Refining a minibinder against a phosphotransferase IIB component

The target is a IIB component of a phosphotransferase system from Bacillota, a type of protein that relays phosphate during bacterial sugar uptake.

Target sequence: MRQSVGQIVQAVGGKENIIAATHCVTRLRFALKDEGKVDKEALENIDIVKGSFSVNGQFQVVIGQGLVDKVYNEMVEMTGIGRATKQDIKDAAEKN

The starting design, an 85-residue minibinder: SPPYMRAFDASVIAVYNGKIPLSSLANAKRVLISILKKTRSGARKAGSDAFSRKIVRKINRAISRIRKAKTIKEAKDIFKDVDFD

Computed backbone of the complex, before any changes:
Amino acid sequence: MRQSVGQIVQAVGGKENIIAATHCVTRLRFALKDEGKVDKEALENIDIVKGSFSVNGQFQVVIGQGLVDKVYNEMVEMTGIGRATKQDIKDAAEKN
Amino acid sequence: SPPYMRAFDASVIAVYNGKIPLSSLANAKRVLISILKKTRSGARKAGSDAFSRKIVRKINRAISRIRKAKTIKEAKDIFKDVDFD
Repeated sequence: MRQSVGQIVQAVGGKENIIAATHCVTRLRFALKDEGKVDKEALENIDIVKGSFSVNGQFQVVIGQGLVDKVYNEMVEMTGIGRATKQDIKDAAEKN
Repeated sequence: SPPYMRAFDASVIAVYNGKIPLSSLANAKRVLISILKKTRSGARKAGSDAFSRKIVRKINRAISRIRKAKTIKEAKDIFKDVDFD
């Protein structure tokens, strides 16, 4: 798990590229500084990643129910980013 | 994950990665509403508890909003914002 989470962070451009992150029942949701740094091919090769897409200034990574919470907790611990709400992500995406 | 959640997320991925073409506003509405109706059927089969009913209400609202959408982008944005929280 920890290695796969590290691969996700790297594939979205590293922790410095993450403005904010949250999750829903099945997806990680990122506000990124620069979505051009996303390596979609690398994301598709990560075993716990089912897919990814960009929408309205959010980058979303589909993990699946039952695992996404553990992935998010590990990512927060690994990167030191603060926990965020869906509103925080909307706010960050609008300003970026 | 319940089968309907997995199927819906797979559809969102396919739409946003261009694997399901949305060639016109009318086509986009038809395709996205069809997917939502299938997801709604799955949620109803999963149960009649408060959680399942909440999901059904969210889907019904999304369908109504998509019918009123004025652009393909607007319809897609409403579609992807359906979640199971």

The target's site is a patch of strands bearing Arg27, Arg29, Gly51, Phe53, Val55, Gln60 and Val62, bordered by loop residues including Cys24 to Thr26, Asn56 and Gln65, and by two helical lysines, Lys40 and Lys86. The binder meets it mainly with its first helix, fourth helix and C-terminal tail. All structures and changes in binding described here are computed predictions, with no measurement to confirm them. Every mutation is in the binder.

Trial 1 changes Lys80 to Leu, and the design scores above the start. Both residues, on the fourth helix, lie against target Val55 and hydrogen bond to target Arg27 through the backbone. Leucine probably suits this hydrophobic spot better, and it removes a positive charge near the target's arginines. Binder Asp77 and Asp81 also settle against Val55. Leu80 is carried forward.

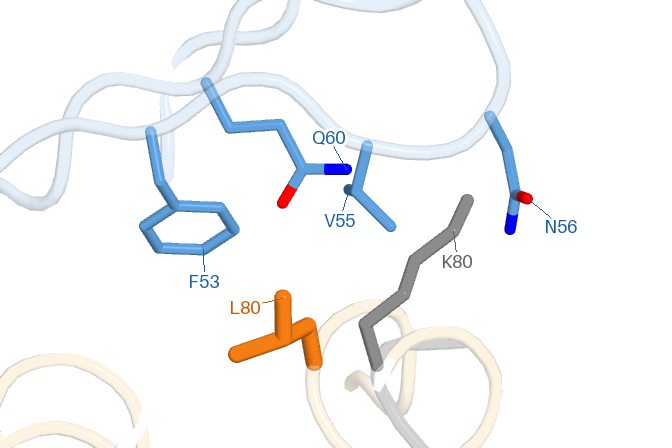
Lys80 to Leu beside target Phe53, Val55, Asn56 and Gln60, with the old side chain gray, the new one orange and target residues blue. Only one of the repeated predictions is pictured each time, with dashes for its possible hydrogen bonds; a bond that most other predictions lack is treated as absent in the text.

Trial 2 combines Ser1 to Gln, Asp9 to Ser, Ile13 to Val and Asp77 to Glu. It scores far below the best design so far, and no reliable binding pose emerges. Asp9 forms a salt bridge with target Arg27 that serine cannot replace, a plausible cause, though any of the four mutations could contribute.

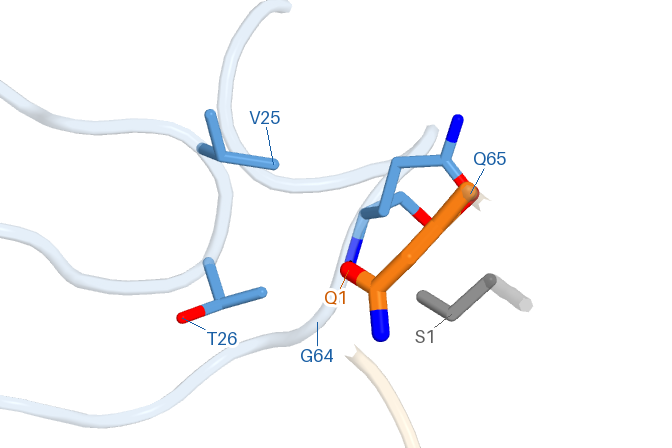
Ser1 to Gln near target Val25, Thr26, Gly64 and Gln65.

Trial 3 lengthens Asp81 to Glu and scores about level with the best design so far. Glutamate keeps the salt bridge to target Arg29 and the hydrogen bond to Gln60, while giving up Val55 and Asn56. Either acid seems to serve here. Asp81 stays for now.

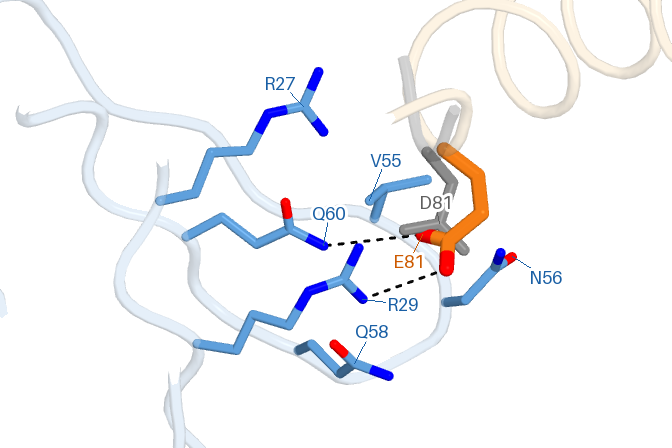
Asp81 to Glu with target Arg27, Arg29, Val55, Asn56 and Gln60.

In trial 4, Pro2 to Met, Val12 to His and Asp83 to Pro together score far below the best design so far. In the tail, Asp83 pairs with both Arg29 and Lys86 of the target, whereas proline hardly reaches them. Binder Asp81 loses its bridge to Arg29 too. These lost charge pairs may outweigh the new hydrogen bonds from Met2 to target Gln65 and from His12 to target Arg27.

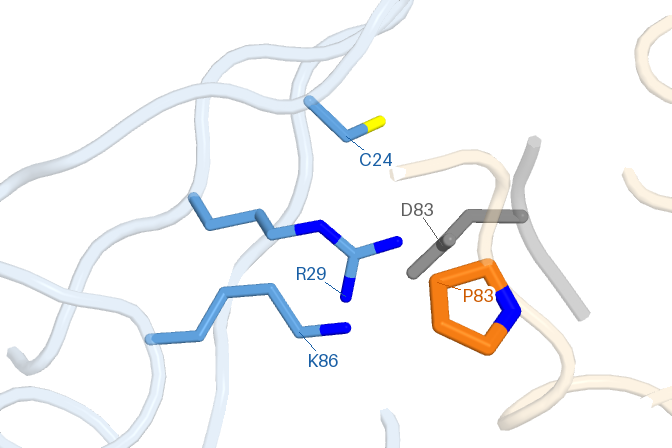
Asp83 to Pro near target Cys24, Arg29 and Lys86.

Trial 5 tests Ile13 to Tyr alone. The result falls far below the best design so far, and the model cannot place the binder with confidence. From the first helix, isoleucine rests on target Lys50, Gly51 and Val62. A glycine lets a partner approach the strand closely, so there is probably too little room for an aromatic ring.

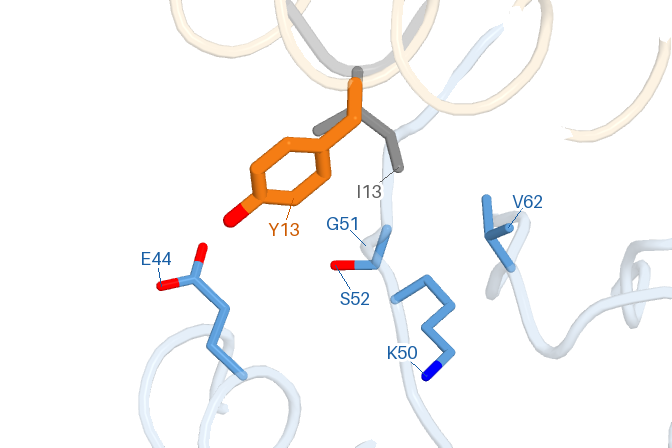
Ile13 to Tyr beside target Lys50, Gly51, Ser52 and Val62.

Trial 6 brings Ser1 to Gln, Met5 to Leu, Asp81 to Leu and Asp85 to Glu, and scores far below the best design so far. Leu81 still touches target Val55 but has no charge to offer Arg29. Glu85 loses the salt bridge to target Lys86, and Leu5 only grazes target Val25, where methionine packs. Gln1 gains a hydrogen bond to target Lys50, apparently too little compensation.

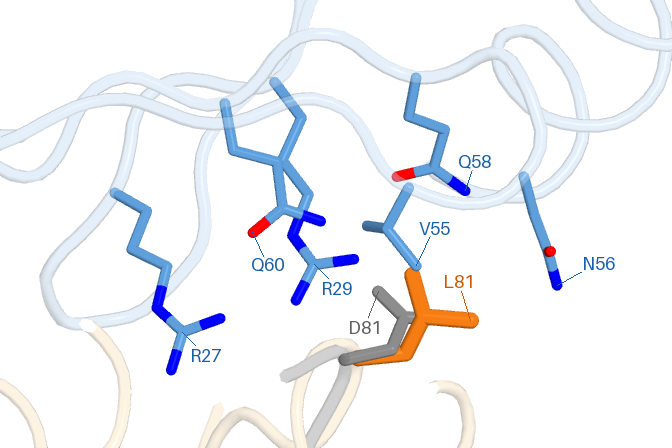
Asp81 to Leu with target Arg29, Val55, Asn56 and Gln60.

With Asp9 to Glu, Ile13 to Gln, Leu80 to Ala and Asp81 to Ser, trial 7 lands far below the best design so far. Glu9 preserves the bonds to target Thr26 and Arg27, and Ala80 still meets Val55. The clearer losses are at Gln13, which scarcely touches the target strands, and Ser81, which gives up the bridge to target Arg29. Their separate costs are unknown.

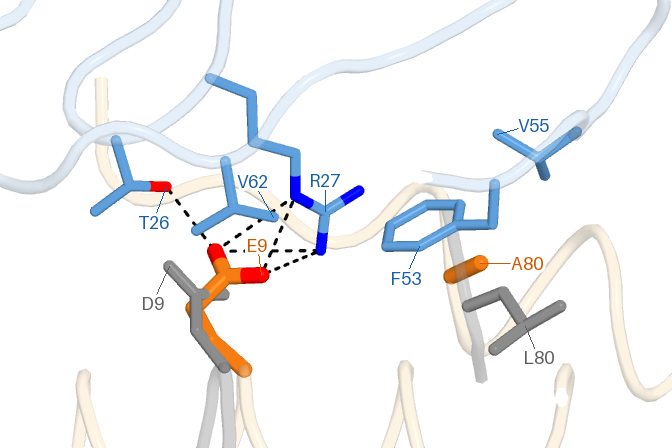
Asp9 to Glu and Leu80 to Ala with target Thr26, Arg27, Phe53, Val55 and Val62.

Trial 8 makes Ile13 to Glu, Leu80 to His, Asp81 to Ser and Asp83 to Glu. It scores far below the best design so far and yields no dependable pose. Two hydrophobic contacts turn polar and one acid facing target Arg29 disappears, any of which might destabilize the interface.

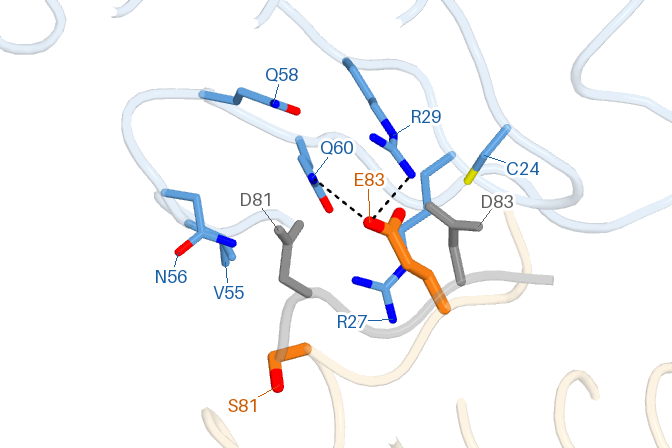
Asp83 to Glu and Asp81 to Ser near target Cys24, Arg27, Arg29 and Asn56.

Trial 9, with Asp77 to Ala, Asp81 to Leu and Asp85 to Thr, scores far below the best design so far. Ala77 nearly loses touch with target Val55, Leu81 drops the bonds to Arg29 and Gln60, and Thr85 trades a salt bridge with Lys86 for hydrogen bonds. Removing three acids opposite a positively charged surface likely costs more than the added packing elsewhere returns.

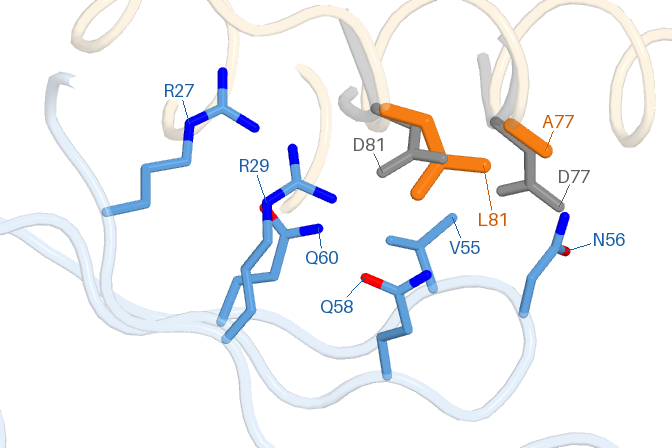
Asp81 to Leu and Asp77 to Ala near target Arg29, Val55, Asn56 and Gln60.

Trial 10 joins Ser52 to His, Ile66 to Val and Asp81 to Glu, and scores above the best design so far. Binder positions 52 and 66, on the third helix, have no lasting contact with the target. Glu81 here touches target Val55 and Asn56 without bridging to Arg29, while binder Met5 gains target Thr26 and Tyr16 gains target Ser54. Since Glu81 alone made little difference, the third helix may act indirectly, but the contacts do not settle the cause. All three mutations are kept.

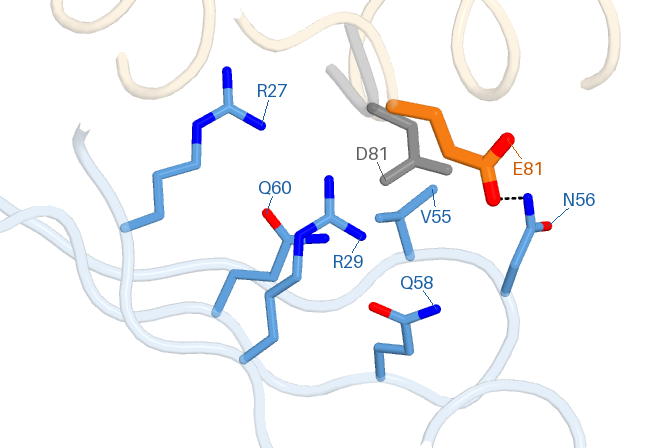
Asp81 to Glu among target Arg27, Arg29, Val55, Asn56 and Gln60.

Trial 11 introduces Phe8 to Leu, Val12 to Ala, Ile13 to Thr and Ala46 to His. It scores above the best design so far. Ala12 still packs against target Phe53, and Thr13 keeps Gly51 while releasing Val62. Position 8 only brushes target Arg27 either way, and position 46 makes no steady contact. Binder Glu81 regains the bridge to target Arg29. Smaller side chains may let the first helix seat more comfortably, although no single mutation can be credited. All four carry forward.

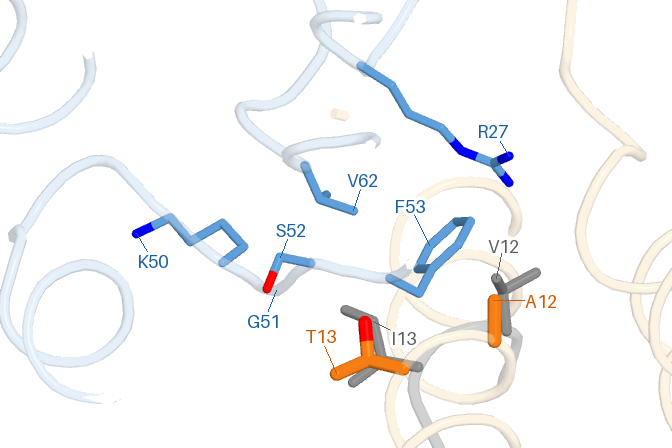
Ile13 to Thr and Val12 to Ala facing target Gly51, Phe53 and Val62.

Trial 12 applies Leu8 to Phe, Thr13 to Ile, Gly42 to Ser and Glu81 to Asp, and scores below the best design so far. Ile13 recovers target Lys50 and Val62, Asp81 holds Arg29, and Ser42 is off the interface. Elsewhere, binder Tyr16, Val82 and Phe84 lose target Ser54, Arg27 and Thr26, respectively. Extra packing at one position may come at the expense of the wider fit.

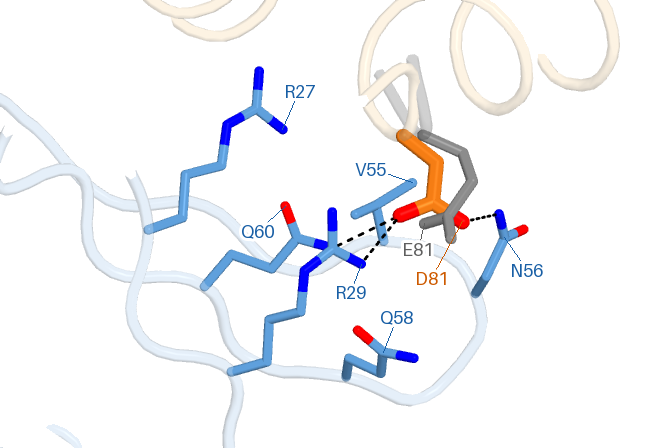
Glu81 to Asp with target Arg29, Val55, Asn56 and Gln60.

Trial 13 changes Pro2 to Asp, Met5 to Gln, Asp9 to Asn and Tyr16 to Arg. It scores far below the best design so far, with no trustworthy pose. Met5 packs on target Val25, Thr26 and Gln65, Asp9 pairs with Arg27, and Tyr16 covers Phe53 and Ser54. Replacing all three probably leaves the first helix with little grip.

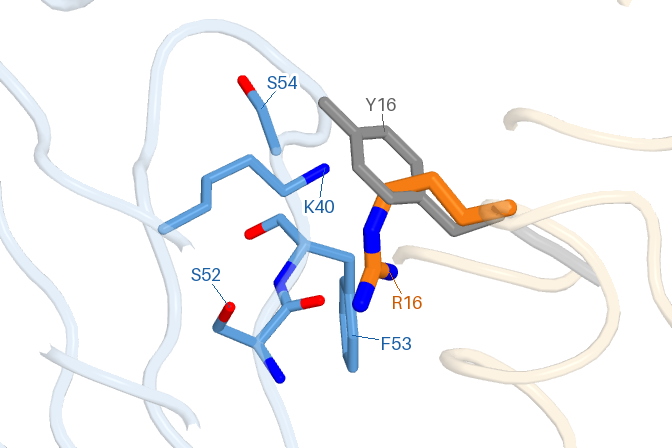
Tyr16 to Arg, laid onto the earlier design's pose, near target Lys40, Ser52, Phe53 and Ser54.

In trial 14, Thr13 to Val, Tyr16 to His, Asp77 to Leu and Glu81 to Arg score far below the best design so far. Val13 adds contact with target Phe53, but His16 loses Ser54 and Leu77 slips away from Val55. Arg81 replaces the acid paired with target Arg29 with a like charge, making repulsion a likely contributor.

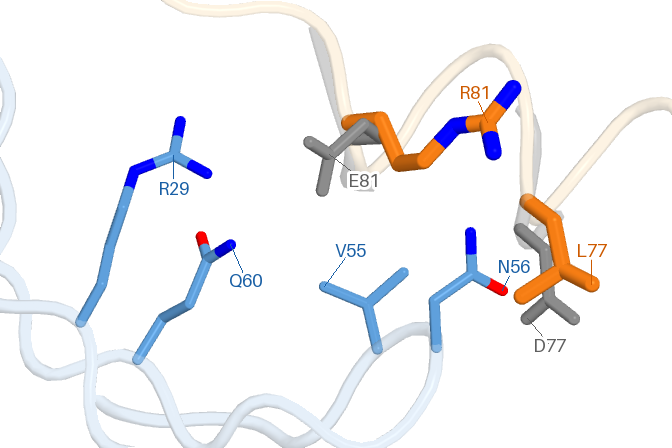
Glu81 to Arg and Asp77 to Leu near target Arg29, Val55, Asn56 and Gln60.

Trial 15 combines Pro2 to Lys, Ala12 to Gly, Leu80 to Phe and Glu81 to Tyr. It too scores far below the best design so far, and its placement is uncertain. Glycine removes the methyl group that meets target Phe53 and may loosen the helix. The two rings could crowd the target strands, and tyrosine cannot form the salt bridge to Arg29.

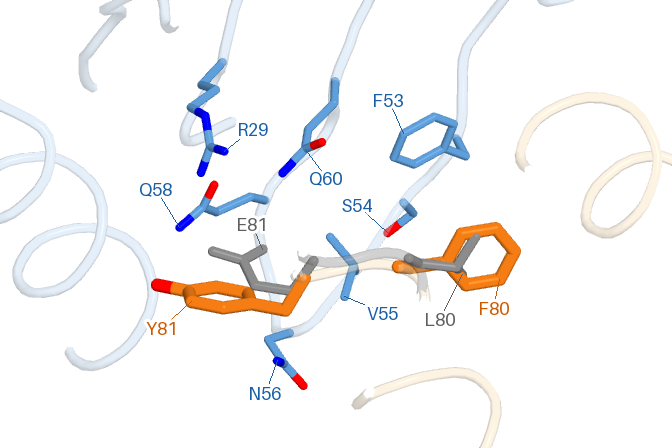
Glu81 to Tyr and Leu80 to Phe near target Arg29, Phe53, Val55 and Gln60.

Trial 16 changes Pro3 to Ala and scores about the same as the best design so far. Neither residue, at the start of the first helix, steadily contacts the target, which fits the lack of effect. Pro3 stays.

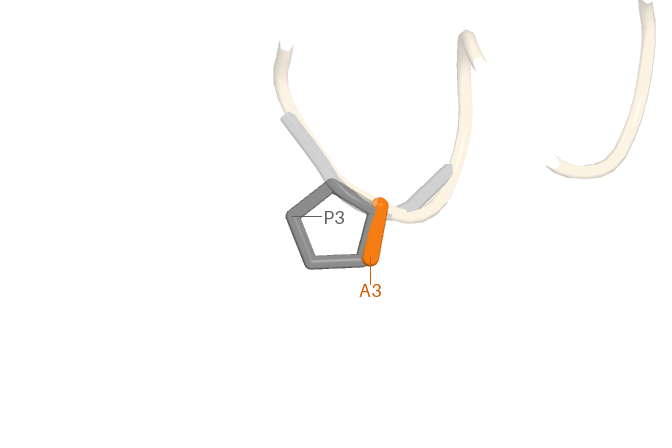
Pro3 to Ala, with no target residue close enough to be drawn.

The overall best is the design from trial 11, which scores far above the start and has a confidently predicted interface. It carries Leu8, Ala12, Thr13, His46, His52, Val66, Leu80 and Glu81.

Final sequence: SPPYMRALDASATAVYNGKIPLSSLANAKRVLISILKKTRSGARKHGSDAFHRKIVRKINRAISRVRKAKTIKEAKDIFLEVDFD

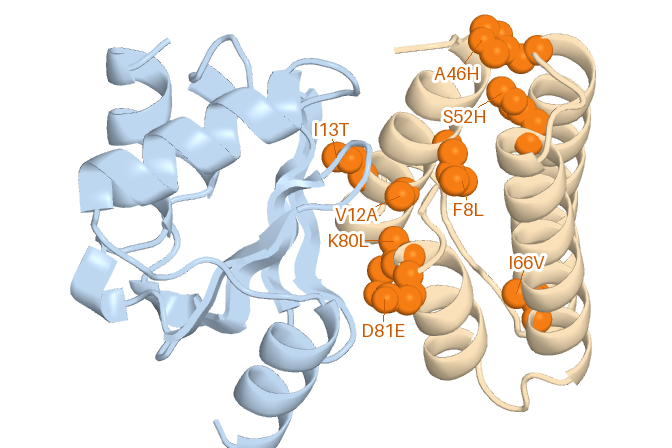
The final complex, with the target pale blue, the binder pale orange and side chains that differ from the start as orange spheres.

The predictions favor a binder that answers this target's positive charges with acids: Asp9 for Arg27, Asp or Glu at 81 for Arg29, Asp83 for Arg29 and Lys86, and Asp85 for Lys86. Every variant that removes one of these acids scores far below the design it came from, though always alongside other mutations.

Between the charges, the predictions favor a close, moderately hydrophobic fit. Leucine is preferred to lysine at binder position 80, over target Phe53 and Val55. Tyr16 covers target Phe53 and Ser54, Met5 and Phe84 pack on target Val25 and Thr26, and Asn17 hydrogen bonds to target Lys40. Compact residues at 12 and 13, alanine and threonine in the best design, suit the surface at target Phe53 and Gly51. The things to avoid are a bulky ring at 13 and, on less direct evidence, a positive or uncharged residue at 81 or several simultaneous losses among the first helix's contacts.